The binder covered a surface of the transcription elongation factor GreAB, from Cyclobacteriaceae, that had two neighbouring parts. One was a helical face bearing both charged and nonpolar side chains, and the other was a largely nonpolar patch built from strands, loops and a further bit of helix.

The target sequence was MNSTTKTALLAKAQEMLRDQIKDIQRQLTELQESSEVEEKSSAGDKFETHQEMLHQTRDILEKRLASSRVMLAQLNAVPVKEMEKVDEGALIRVPMGNIWVSIPMGKVVLEDVEYQLVSRDSPLISALWDLKKGQSADFRGKQIEVKDLV

The starting binder, with two helices, was SDEDLKRLLEIWAAIGRIRIPIRYLEAKLRNSDDPDERRRVERQIEEARRQAERLEQEAEAIWQ

All structures and outcomes here were computed predictions, and none was checked by experiment. Each design made one or two swaps in the working design, the best binder up to that point, and was compared with it.

The first design swapped W to N at position 12, in the binder's first helix, and ranked far worse. The tryptophan had rested against the target's P123, L124 and F139. Asparagine exchanged all of this for a hydrogen bond to the target's S122, and the binder's L5 and A13 also lost contacts. A small polar group was probably a poor substitute for a broad ring on such a nonpolar surface.

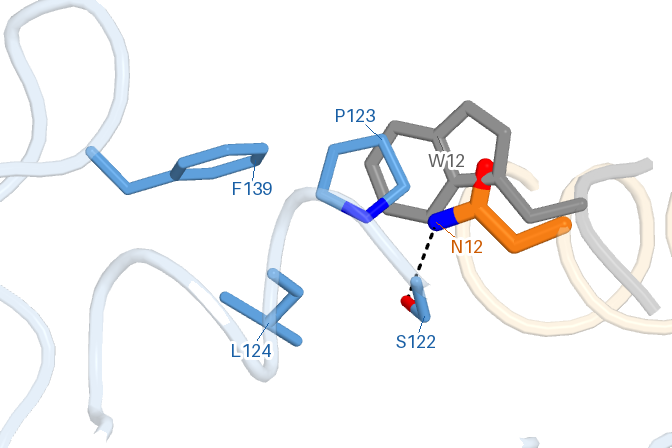
W to N at position 12 beside the target's S122, P123, L124 and F139, with the old side chain gray, the new one orange and target residues blue. The close-ups each come from a single predicted structure, whose polar contacts are dashed; the text counts only contacts that most of the models share.

Swapping P to F at position 21, further along that helix, left the ranking about the same. Proline had touched the target's K63 and S67, whereas phenylalanine touched K63 and A66. The binder also lost a salt bridge from its K28 to the target's E62. The extra bulk apparently rearranged contacts without net benefit, and proline stayed.

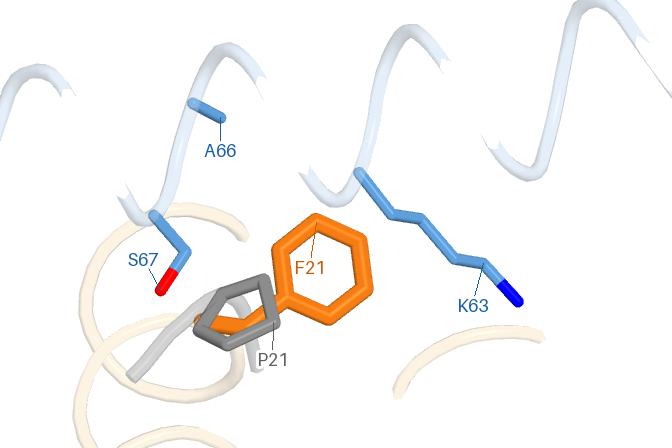
P to F at position 21, with the target's K63, A66 and S67.

K to M at position 6, together with A to L at position 13, gave a large predicted loss. Methionine lay against the target's M96, as lysine had. Leucine kept alanine's contact with the target's P104 and reached G106 and V118 too, but the binder's L9, W12 and R17 lost packing on I99, F139 and P104, respectively. The larger residue at 13 may have displaced its neighbours, although the two swaps could not be separated.

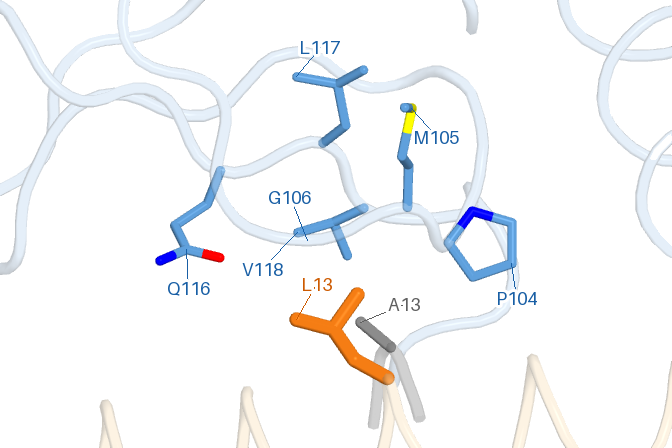
A to L at position 13, with the target's P104, G106 and V118.

W to L at position 63, near the end of the binder's second helix, brought a predicted gain. Tryptophan had leaned on the target's F139 and R140, and leucine retained only R140. The contacts did not explain the improvement, though they suggested that a large ring was unnecessary here. This became the working design.

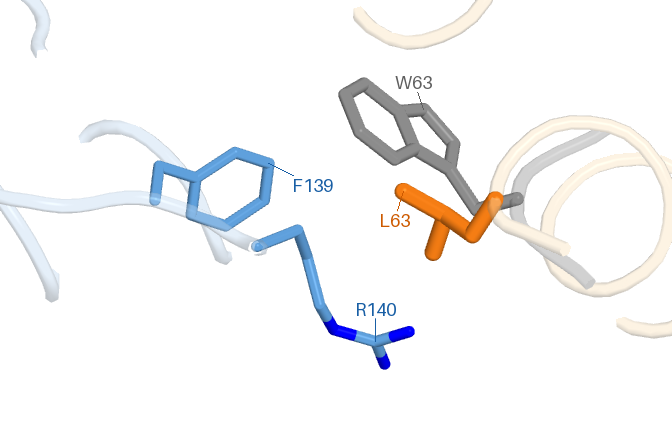
W to L at position 63, with the target's F139 and R140.

With W to Y at position 12, the design was essentially level by the score. Tyrosine covered the same target residues as tryptophan: P123, L124 and F139. Set beside the asparagine result, this suggested that the site valued an aromatic face but could accept a smaller one. The working design kept its tryptophan.

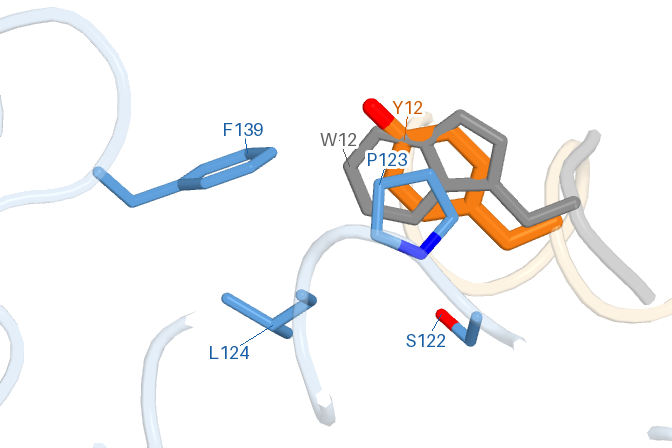
W to Y at position 12, with the target's P123, L124 and F139.

R to H at position 40, in the second helix, was predicted to destabilize the complex. Arginine had formed salt bridges with the target's E52 and D59 and lain along H55 and Q56, despite the nearby positive charge of the target's R58. Histidine only grazed D59. Being shorter and mostly uncharged, it probably could not serve this acidic stretch of helix.

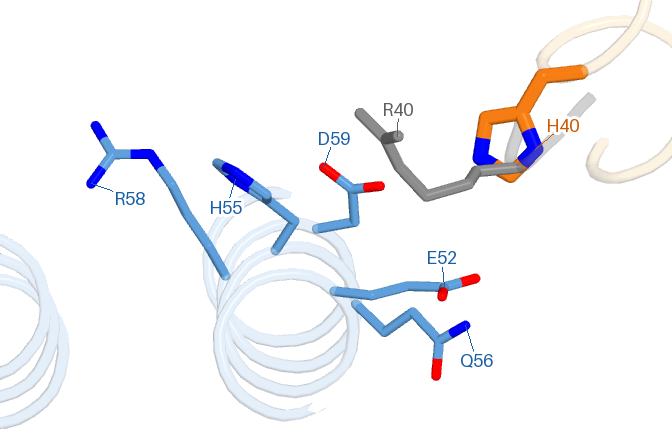
R to H at position 40, with the target's E52, H55, Q56, R58 and D59.

A large predicted loss followed the swap of I to P at position 20. Isoleucine had sat where the two parts of the target surface met, touching S67, V70 and M71 on the helix and P104 on a loop. Proline kept only V70, and the binder's Y24 came away from the target's E62 and K63. Lost nonpolar packing was a likely cause, perhaps compounded by proline's tendency to distort a helix.

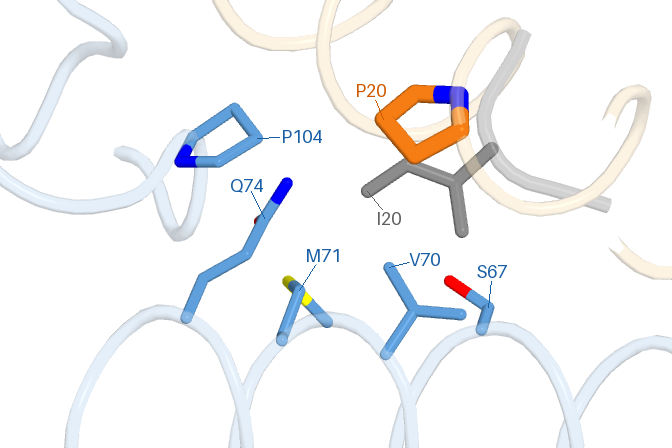
I to P at position 20, with the target's S67, V70, M71 and P104.

The pairing of L to Y at position 5 and K to E at position 6 made no appreciable difference to the ranking. Tyrosine took over leucine's contacts with the target's M96, F139 and K142. Glutamate gave up lysine's packing on M96 and sat near the like charge of the target's E114. This end of the binder seemed tolerant, although opposing effects could have cancelled, and neither swap was kept.

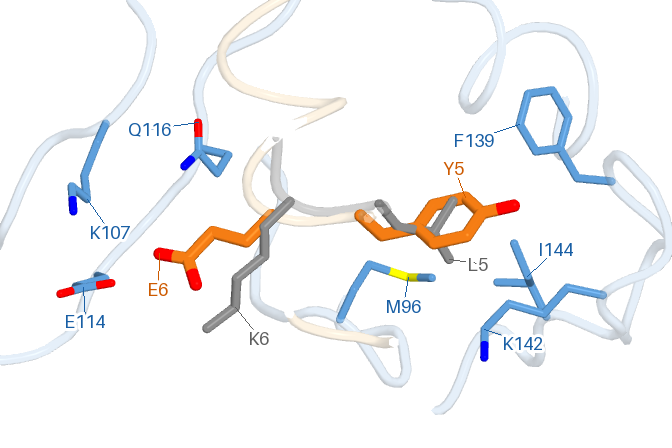
L to Y at position 5 and K to E at position 6, with the target's M96, E114, F139 and K142.

The design with Y to H at position 24 was inferior by the score. Tyrosine had spread over the target's E62, K63 and A66, while histidine reached A66 alone. Charged residues have nonpolar stems on which a ring can rest, and the smaller, more polar histidine apparently could not use them.

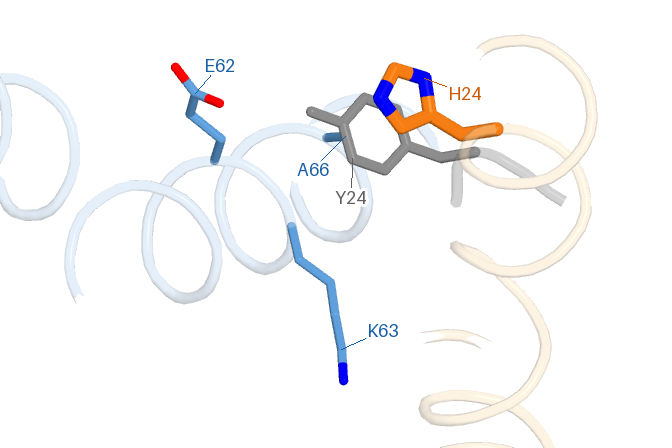
Y to H at position 24, with the target's E62, K63 and A66.

A to M at position 13 was expected to hurt. Methionine preserved alanine's contact with the target's P104 and added V118, which the binder's L9 now touched as well. Added contact thus did not mean a better design. As with the earlier leucine, a plausible reading was that the helix lay too close to the target here for a long side chain.

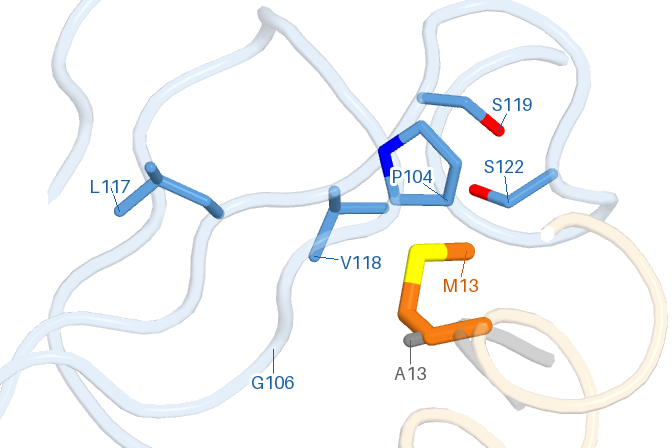
A to M at position 13, with the target's P104 and V118.

Swapping L to F at position 25 ranked worse. Both side chains lay against the target's K63, but with phenylalanine the binder's Y24 lost its hold on E62 and K63, and its K28 lost a salt bridge to D59. The rigid ring may have fitted poorly and disturbed the residues around it.

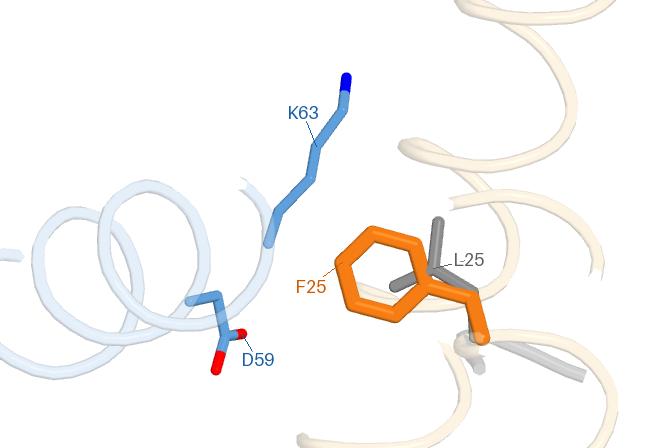
L to F at position 25, with the target's D59 and K63.

W to E at position 12, combined with Q to N at position 44, produced a predicted loss. Glutamate still touched the target's P123 and L124 and made hydrogen bonds to S122 and the L124 backbone, but it no longer reached F139. In the second helix, glutamine had only brushed the target's D59, I60 and K63, and asparagine made no lasting contact. Neither swap was isolated, but the result agreed with a preference for an aromatic ring at 12.

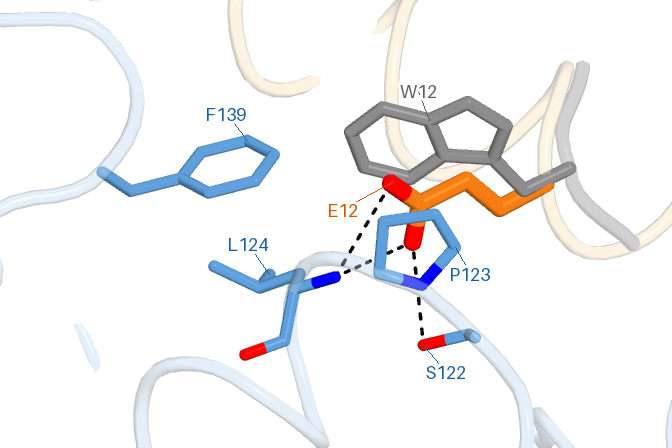
W to E at position 12, with the target's S122, P123, L124 and F139.

A design carrying L to Y at position 9 and Q to S at position 44 was far inferior by the score. Tyrosine kept leucine's contacts with the target's I99, Q116 and L124 and added M96, yet the binder's L5, K6 and A13 all lost packing. Serine let go of the faint contacts at 44. Crowding by the tyrosine may have shifted the first helix, though a share for the serine could not be excluded.

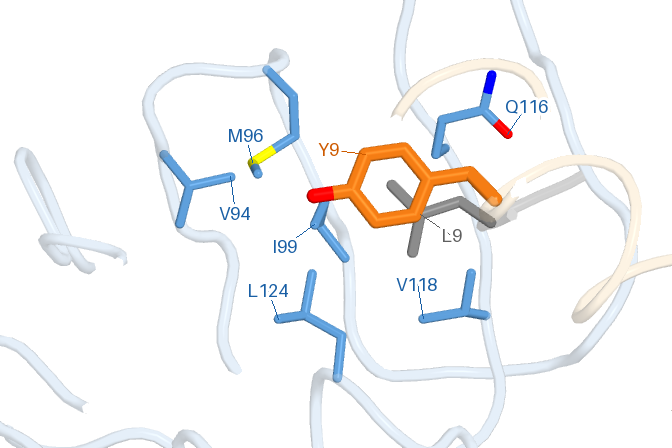
L to Y at position 9, with the target's M96, I99, Q116 and L124.

D to Y at position 2, at the start of the first helix, was predicted to be neutral. Aspartate's salt bridge with the target's K142 gave way to packing on P95, M96 and I144 and a hydrogen bond to the Q143 backbone. The two arrangements seemed to be of similar worth, and aspartate remained.

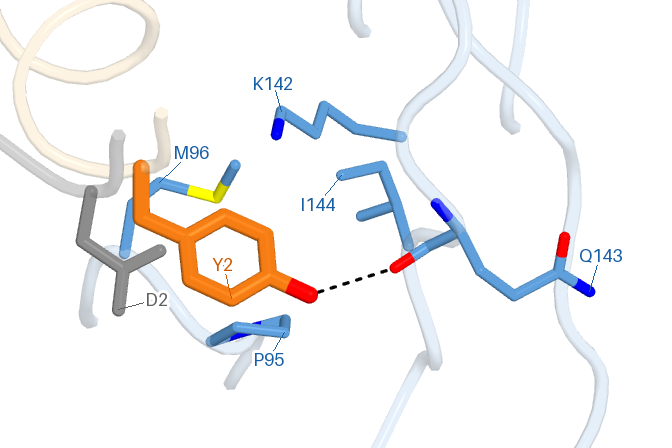
D to Y at position 2, with the target's P95, M96, K142, Q143 and I144.

The swap of L to N at position 25 was predicted to destabilize the complex. Asparagine still touched the target's K63, and only a distant contact, between the binder's K6 and the target's M96, disappeared. The contacts therefore explained little. Since phenylalanine had also fallen short, leucine may have offered a useful balance of size, nonpolar character and helix preference.

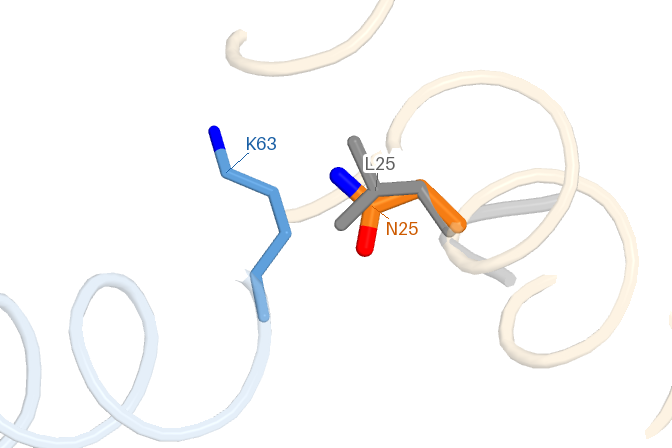
L to N at position 25, with the target's K63.

Together, A to S at position 13 and R to E at position 40 ranked worse. Serine stayed against the target's P104 and added a hydrogen bond to the L117 backbone. Glutamate made no stable contact, forfeiting arginine's salt bridges to the target's E52 and D59. Reversing the charge beside an acidic surface was a plausible cause, in keeping with the histidine result, but serine's own effect remained unknown.

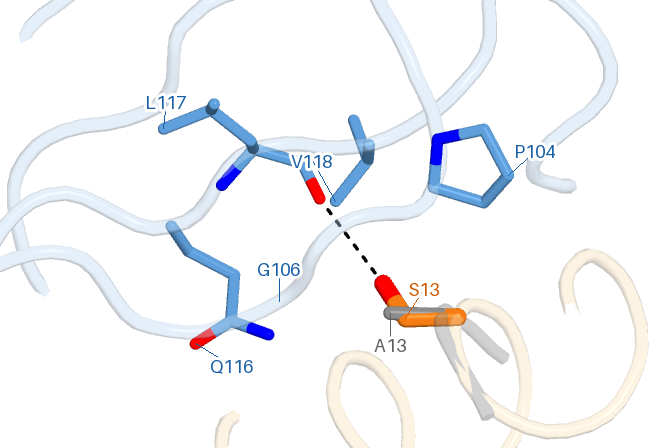
A to S at position 13, with the target's P104 and L117.

P to D at position 21 was expected to help. Aspartate stayed against the target's K63 and turned proline's simple contact with S67 into a hydrogen bond. Its negative charge also suited the neighbouring lysine. Because phenylalanine had removed the proline without benefit, the gain probably came from this polar match more than from relief of helix strain. The swap joined L63 in the working design.

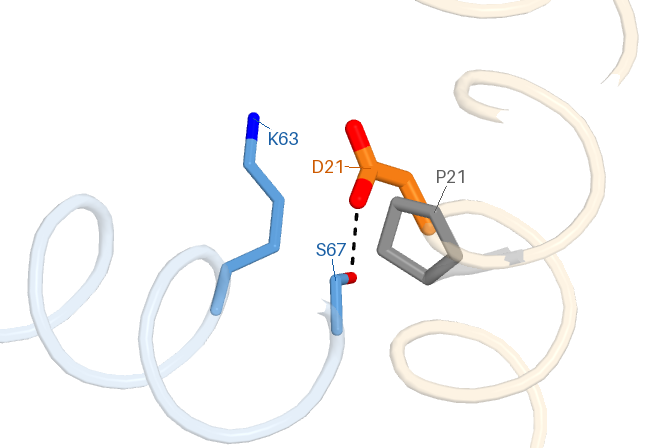
P to D at position 21, with the target's K63 and S67.

W to Y at position 12, this time with Q to M at position 44, was superior by the score. Tyrosine maintained the packing on the target's P123, L124 and F139 and extended it to S122. Where glutamine had only skimmed the target's D59 and I60, methionine settled against both and against K63, as a flexible nonpolar chain could. Tyrosine alone had been neutral in an earlier working design, which pointed to methionine without proving it responsible. Both swaps were carried forward.

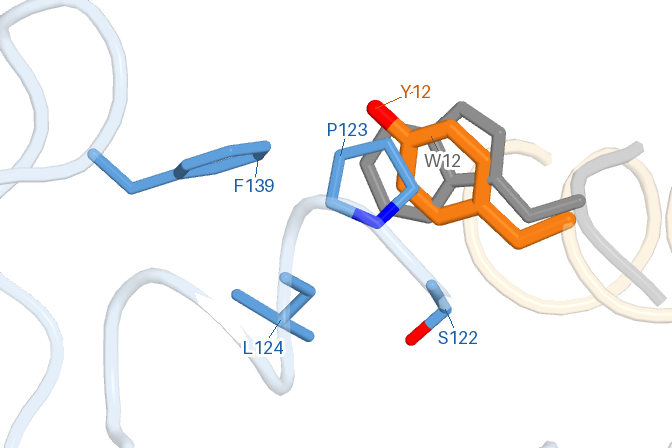
W to Y at position 12, with the target's S122, P123, L124 and F139.

Swapping E to D at position 60, in the second helix, left the ranking essentially unchanged. The shorter acid preserved the salt bridge with the target's R140, so the pairing apparently tolerated either length. Glutamate was retained.

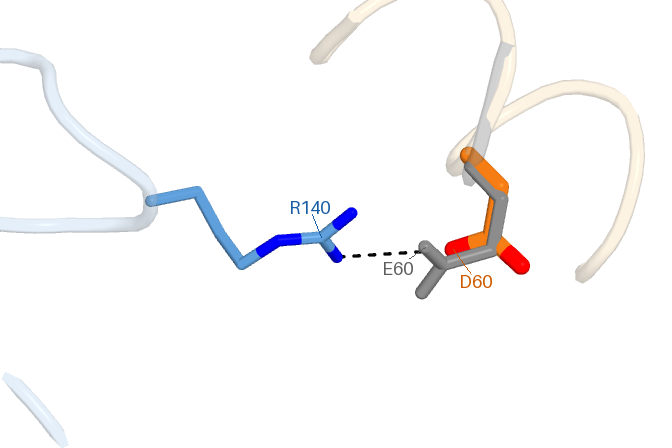
E to D at position 60, with the target's R140.

The best design overall thus carried Y12, D21, M44 and L63. It ranked far better than the starting binder, and its interface was predicted with confidence. In this model the binder's D21 also formed a salt bridge with the target's K63.

Its sequence was SDEDLKRLLEIYAAIGRIRIDIRYLEAKLRNSDDPDERRRVERMIEEARRQAERLEQEAEAILQ

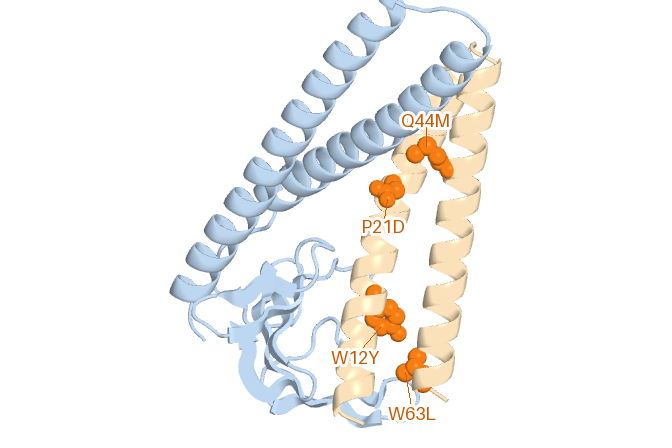
The whole final complex, with the target pale blue, the binder pale orange and side chains that differ from the start as orange spheres.

On the nonpolar patch, the predictions favored an aromatic residue at binder position 12, either W or Y, over the target's P123, L124 and F139. They favored isoleucine at 20, spanning the target's helix and P104, and alanine at 13. Leucine at 9 also looked worth keeping, although its replacement was tried only in a pair. The binder's R17 hydrogen-bonded to the backbone of the target's P104 and M105 but was never varied.

Along the target's helix, the predictions favored aspartate at binder position 21 beside K63 and S67, tyrosine at 24, leucine at 25, and arginine at 40 facing E52 and D59. Methionine at 44 probably helped by covering the target's I60. Near the target's R140, leucine was preferred to tryptophan at 63, and either acid served at 60. The choices to avoid were small polar or acidic residues at 12, bulk at 13 and probably at 9, proline at 20, histidine at 24, phenylalanine or asparagine at 25, and loss of the long, positive side chain at 40.